# Antibody mutations against ribosomal protein L18e

The target is 50S ribosomal protein L18e from an unclassified Candidatus Micrarchaeota organism.

Target sequence: MALKIKSDNIVKKGEIISLVKRKLGAGRRLAALLNRPKRKGAGVNLWKIGKNSKQGDVVAVPGKVLSAGELSHSVTVAAFAFSAGAKQKLEKAGCKCIALSQLGEKELKAAKIII

Starting antibody Fv, with heavy (HC) and light (LC) chains each numbered sequentially: VH: DVQLQESGPSLVKPSQTLSLTCSVTGDSVSRGFWSWIRKFPGNRLEYMGYVLGDENTYYNPSLKSRISITRDTSKNQYYLDLNSVTTEDTATYYCANLPRGYWGQGTLVTVSA VL: DIVLTQSPATLSVTPGNSVSLSCRASQSVSDYVHWYQQKSHESPRLLIKYGSNLMSGIPSRFRGRGRGTRFRLSINSVETEDFGMYFCQQSYSLLETFGGGTKLEIK

Every structure and outcome here is a computational prediction, and none comes from an assay.

## Candidate 1

HC p.Thr57Asp changes a CDR-H2 residue that grazes target Lys106, while LC p.Asp31Phe replaces the CDR-L1 salt-bridge partner of target Lys87. The candidate ranks lower than the starting design and is dropped. HC Asp57 gains a backbone hydrogen bond to Lys106, but LC Phe31 merely packs against Lys87, and LC Tyr50 loses its hydrogen bond to target Glu91. The lost charge pair may outweigh the gains.

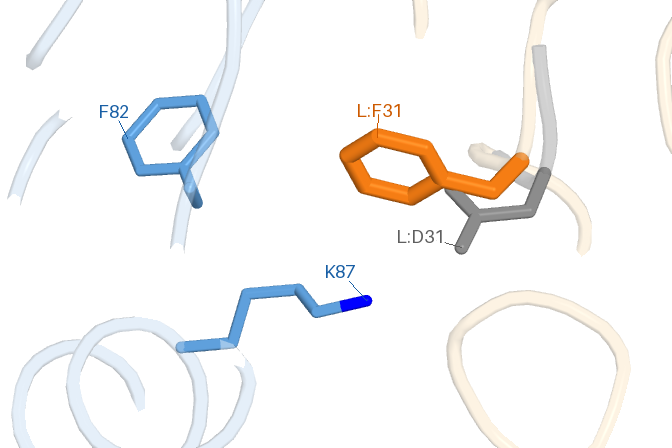
LC p.Asp31Phe beside target Phe82 and Lys87, with the old side chain gray, the new one orange and target residues blue. These views use one predicted model apiece and draw its polar contacts as dashes; the description keeps to bonds found in a majority of the models.

## Candidate 2

LC p.Ser93His and LC p.Leu94Ser alter neighbors in CDR-L3. The serine rests against target Gln102, and the leucine against Lys96, Ile98 and Glu107. The predicted effect is strongly negative, so neither is kept. No reliable pose emerges. Lost hydrophobic packing or crowding by histidine could be responsible.

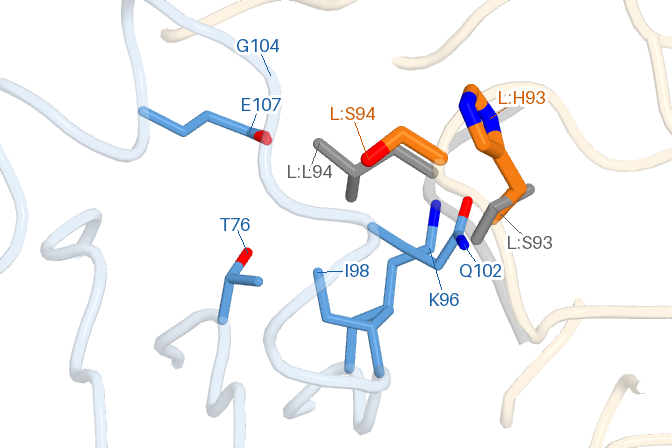
LC p.Leu94Ser and p.Ser93His near target Lys96, Ile98, Gln102 and Glu107.

## Candidate 3

HC p.Pro99Asn replaces a CDR-H3 proline in faint contact with target Glu91 and Cys95. It ranks lower, and the starting design stays. The asparagine hydrogen-bonds to the Cys95 backbone, but HC Arg100 loses its packing on target Lys92 and Gly94. Proline's ring may hold the loop in a useful shape.

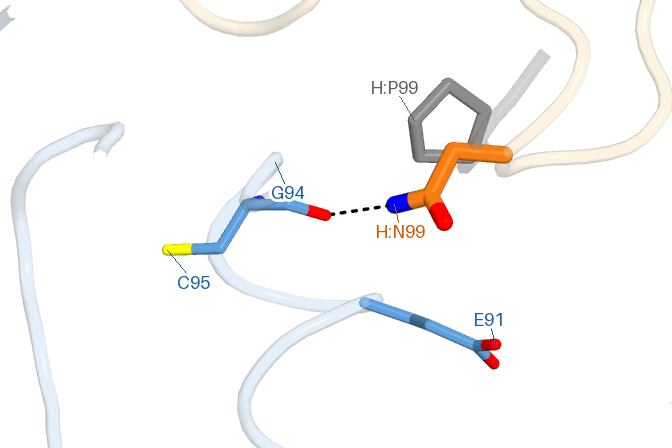
HC p.Pro99Asn with target Glu91, Gly94 and Cys95.

## Candidate 4

HC p.Ser30Asn changes a CDR-H1 residue whose backbone hydrogen-bonds to target Gln55. LC p.Tyr50Asp removes a CDR-L2 ring that packs on target Lys87 and Glu91 and hydrogen-bonds to the latter. The predicted effect is about neutral, and the pair is not adopted.

HC Asn30 only brushes Gln55. LC Asp50 forms a salt bridge with Lys87, but LC Asp31 loses its own, and the new negative charge lies close to Glu91. Gains and losses plausibly cancel.

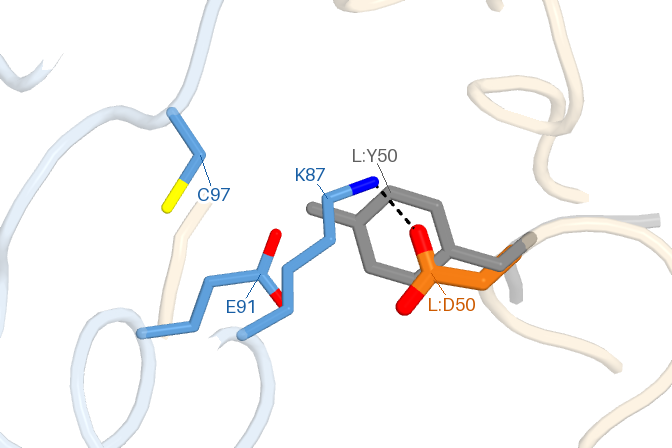
LC p.Tyr50Asp with target Lys87, Glu91 and Cys97.

## Candidate 5

HC p.Arg100Gln replaces the CDR-H3 arginine lying against target Lys92 and Gly94. LC p.Ser30Arg lengthens a CDR-L1 residue with no steady target contact. This candidate ranks higher and becomes the best design so far.

HC Gln100 still packs on Gly94 and now hydrogen-bonds to the Lys92 backbone. LC Arg30 packs on target Val11, forms a salt bridge with Glu15 and hydrogen-bonds to the Phe80 backbone. Removing positive charge beside a lysine and adding it beside a glutamate may both help.

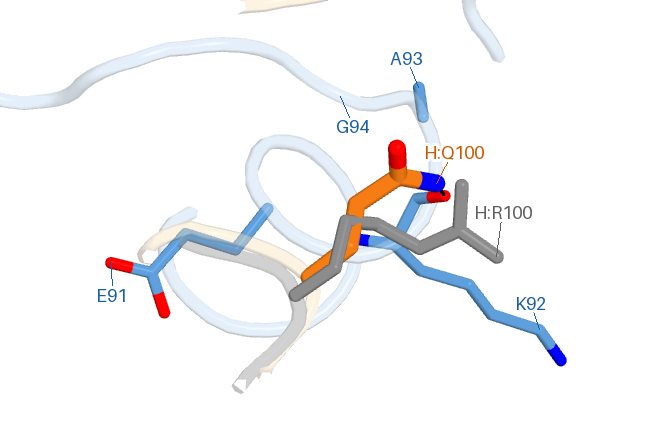
HC p.Arg100Gln with target Glu91, Lys92, Ala93 and Gly94.

## Candidate 6

HC p.Pro99Thr changes the proline, now packed on target Lys96, and LC p.Arg30Ser reverts the arginine engaging Val11, Glu15 and Phe80. Against the best design so far, the predicted effect is negative, and both are discarded. Threonine keeps the Lys96 contact, whereas serine makes no lasting contact. This suggests that the arginine matters, though losing proline could also contribute.

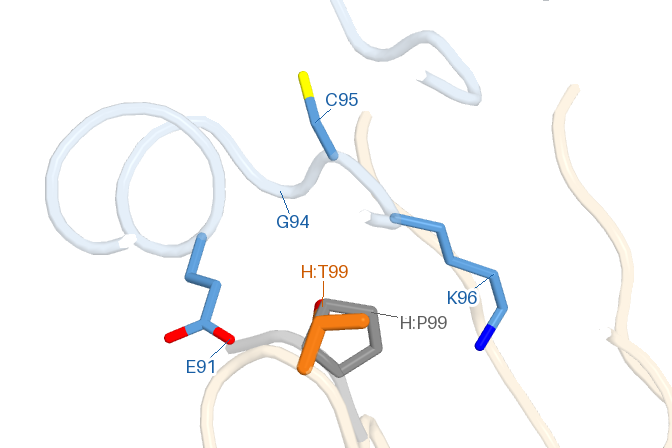
HC p.Pro99Thr with target Glu91, Gly94, Cys95 and Lys96.

## Candidate 7

HC p.Tyr58Leu replaces a CDR-H2 tyrosine that only skims target Glu107. The mutation ranks higher and is carried forward. Leucine has no stable target contact, so its own interactions do not explain the gain. The benefit may be indirect: HC Pro99 now packs on target Glu91, LC Leu94 gains a backbone hydrogen bond to Lys96, and HC Arg31 shifts its hydrogen bond from the Ala93 backbone to that of Ser72.

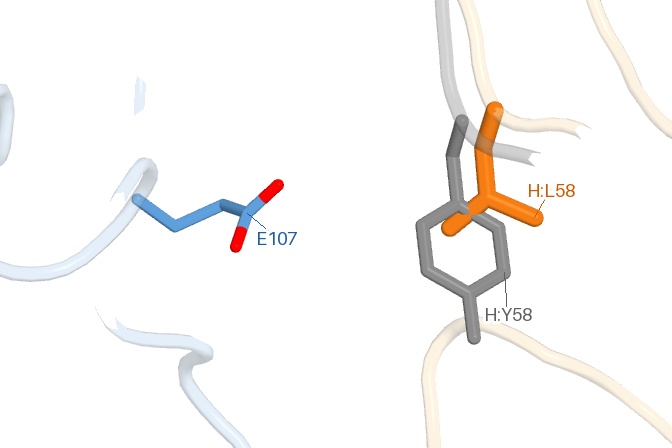
HC p.Tyr58Leu with target Glu107.

## Candidate 8

HC p.Pro99Asn is tried with the proline now nestled against target Glu91, Cys95 and Lys96. It ranks below the best design so far, and proline stays. Asparagine again bonds to the Cys95 backbone, while HC Gln100 loses both its contacts and LC Leu94 loses its hydrogen bond. Proline probably helps position its neighbors.

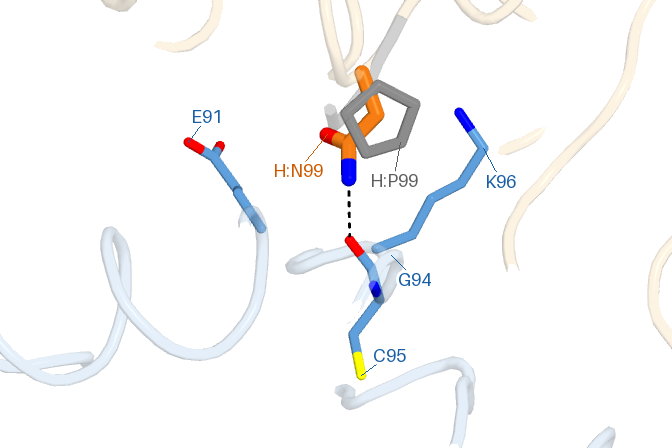
HC p.Pro99Asn with target Glu91, Gly94, Cys95 and Lys96.

## Candidate 9

HC p.Phe33His changes the CDR-H1 ring covering target Val75, Thr76, Cys95 and Lys96. The candidate ranks far lower and is set aside. It yields no dependable pose, probably because the smaller, more polar ring is a poor match for a site suited to hydrophobic packing.

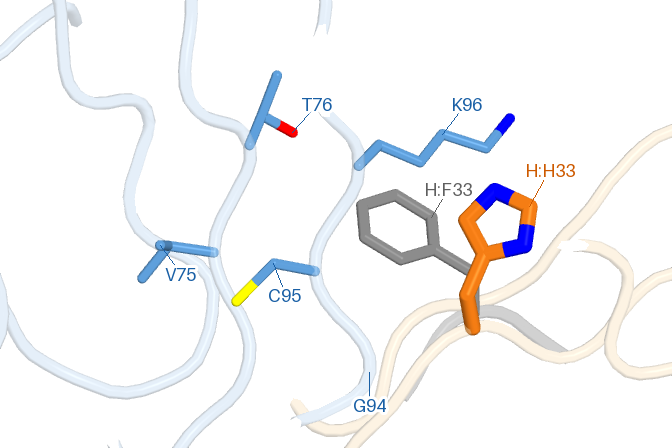
HC p.Phe33His, overlaid on the earlier design's pose, with target Val75, Thr76, Cys95 and Lys96.

## Candidate 10

HC p.Arg31Ser shortens the CDR-H1 residue that hydrogen-bonds to the backbone of target Ser72. The ranking is essentially unchanged, and arginine is retained. Serine only grazes target Gln55 and Ser74, so the arginine's bond appears to contribute little.

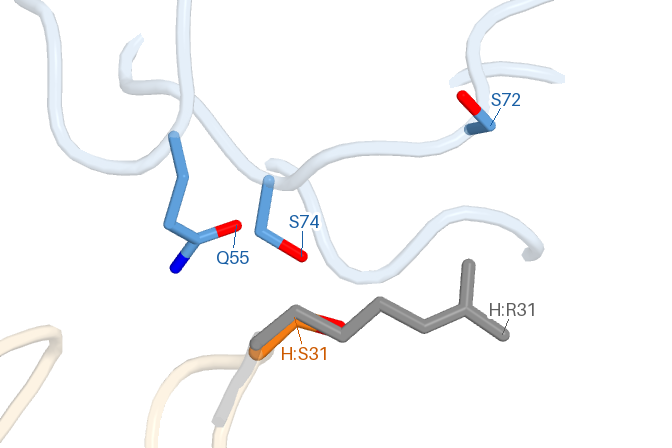
HC p.Arg31Ser with target Gln55, Ser72 and Ser74.

## Candidate 11

HC p.Ser30Tyr enlarges the residue whose backbone bonds to target Gln55, and LC p.Tyr32Gly removes a CDR-L1 ring packed on target Ile98. Together they have a roughly neutral predicted effect and are not kept. HC Tyr30 preserves the bond and adds packing on Gln55, while LC Gly32 loses steady contact. Either the changes offset each other or neither matters much.

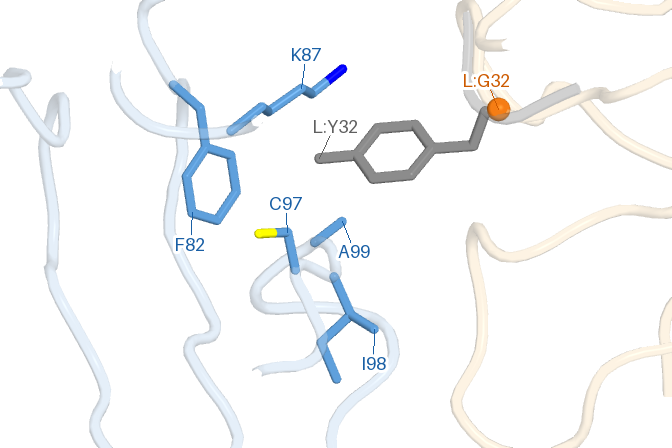
LC p.Tyr32Gly with target Phe82, Lys87, Cys97 and Ile98.

## Candidate 12

LC p.Tyr32Phe removes just the hydroxyl from the ring against target Ile98. The candidate ranks about level with the best design so far, which stands. Phenylalanine packs on both Ile98 and target Phe82, suggesting that the hydroxyl is dispensable and the extra contact adds little.

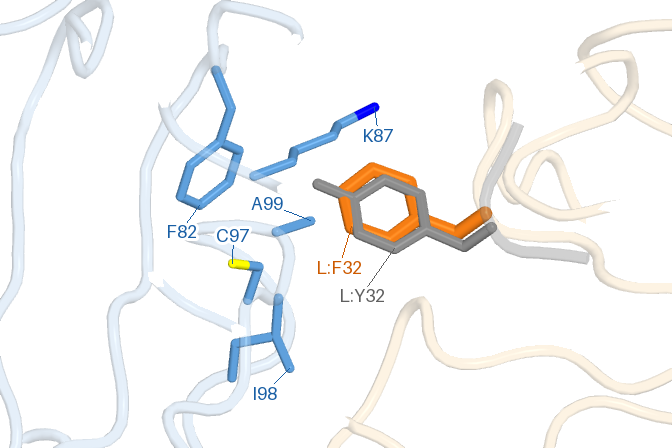
LC p.Tyr32Phe with target Phe82, Lys87, Cys97 and Ile98.

## Candidate 13

HC p.Leu52Asn replaces a CDR-H2 leucine resting on target Gly56, and LC p.Tyr32Val shrinks the residue against target Ile98. The predicted effect is negative, and neither goes forward.

Asparagine scarcely reaches Gly56, and valine makes no steady contact. HC Ser30, Arg31 and Asn56 also lose their hydrogen bonds to the target. Since candidate 11 tolerates glycine at LC position 32, the leucine's loss is the likelier cause, although it is not tested alone.

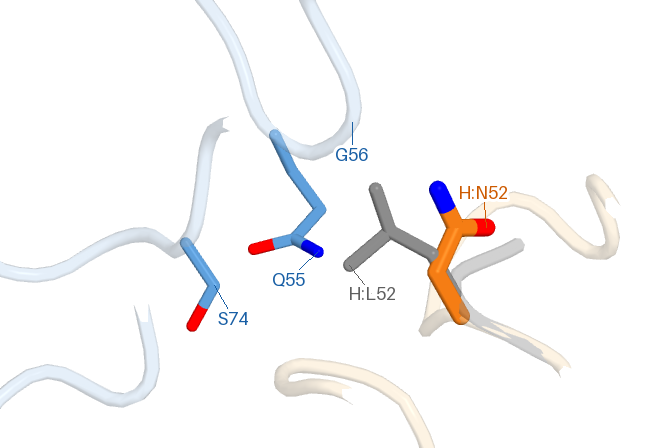
HC p.Leu52Asn with target Gln55, Gly56 and Ser74.

## Candidate 14

LC p.Tyr50Phe removes the hydroxyl from the tyrosine that packs on target Lys87 and Glu91 and hydrogen-bonds to Glu91. LC p.Tyr92Val shrinks a CDR-L3 residue lying on target Ala99 and Gln102. The predicted effect is positive, and both mutations join the best design so far.

LC Phe50 keeps the packing without the hydrogen bond. LC Val92 packs on Gln102 and makes a backbone-to-backbone hydrogen bond with Ala99, while LC Leu94 gains packing on target Thr76 and Lys96. The smaller valine may let CDR-L3 settle against the target's strand, but neither mutation is isolated.

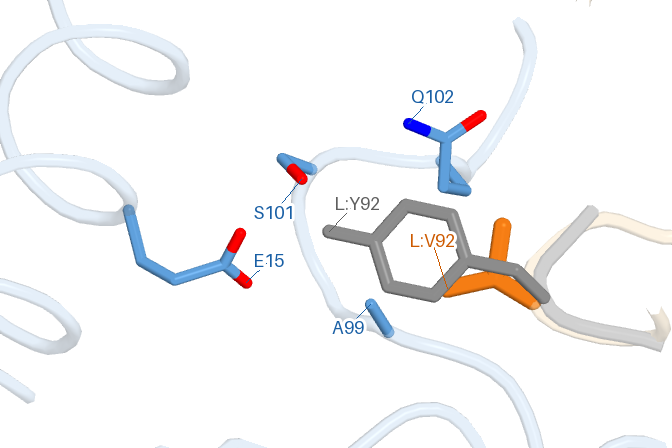
LC p.Tyr92Val with target Glu15, Ala99, Ser101 and Gln102.

## Candidate 15

HC p.Tyr50Asp replaces a CDR-H2 ring packed on target Lys96, and LC p.Arg30His replaces the arginine reaching target Val11, Glu15 and Phe80. The candidate ranks much lower and is dropped. No trustworthy pose is found. Aspartate could complement lysine's charge but lacks the ring's packing surface, and histidine is shorter than arginine and mostly uncharged. Either could explain the decline.

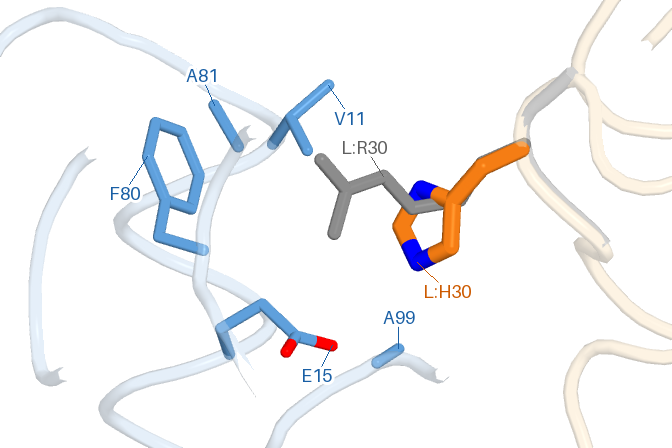
LC p.Arg30His, overlaid on the earlier design's pose, with target Val11, Glu15 and Phe80.

## The overall best design

Candidate 14 ranks far higher than the starting design and has a confidently predicted interface. It carries HC p.Tyr58Leu and p.Arg100Gln, with LC p.Ser30Arg, p.Tyr50Phe and p.Tyr92Val.

Final sequence: VH: DVQLQESGPSLVKPSQTLSLTCSVTGDSVSRGFWSWIRKFPGNRLEYMGYVLGDENTLYNPSLKSRISITRDTSKNQYYLDLNSVTTEDTATYYCANLPQGYWGQGTLVTVSA VL: DIVLTQSPATLSVTPGNSVSLSCRASQSVRDYVHWYQQKSHESPRLLIKFGSNLMSGIPSRFRGRGRGTRFRLSINSVETEDFGMYFCQQSVSLLETFGGGTKLEIK

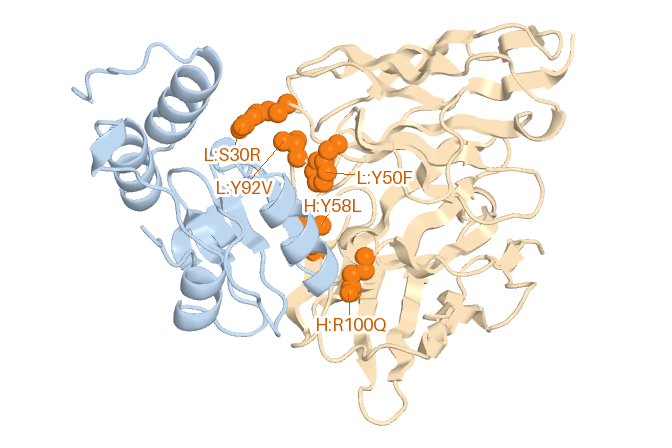
The final complex, with the target pale blue, the binder pale orange and side chains that differ from the start as orange spheres.

## What the target wants from a binder

The predictions favor close packing around the target strand from Cys95 to Ala99. Target Lys96 is central, enclosed by HC Phe33, HC Tyr50, HC Pro99 and LC Leu94, and salt-bridged to LC Glu96. Rings and hydrophobic side chains suit the packing positions, and a compact LC Val92 accommodates backbone pairing with target Ala99.

Around this core, the favored design matches charges: LC Arg30 with target Glu15, LC Asp31 with Lys87, and LC Lys49 with Glu91. It places neutral HC Gln100 beside target Lys92, the LC Phe50 ring across Lys87 and Glu91, and HC Leu52 on Gly56. At HC position 58, leucine is preferred to tyrosine despite making no steady contact.

The predictions most clearly argue against histidine at HC position 33 and asparagine at HC position 99. Paired mutations also urge caution about shortening LC Arg30, removing the charge of LC Asp31, or making HC Tyr50, HC Leu52 or LC Leu94 small and polar. HC positions 30 and 31 and LC position 32 appear more forgiving.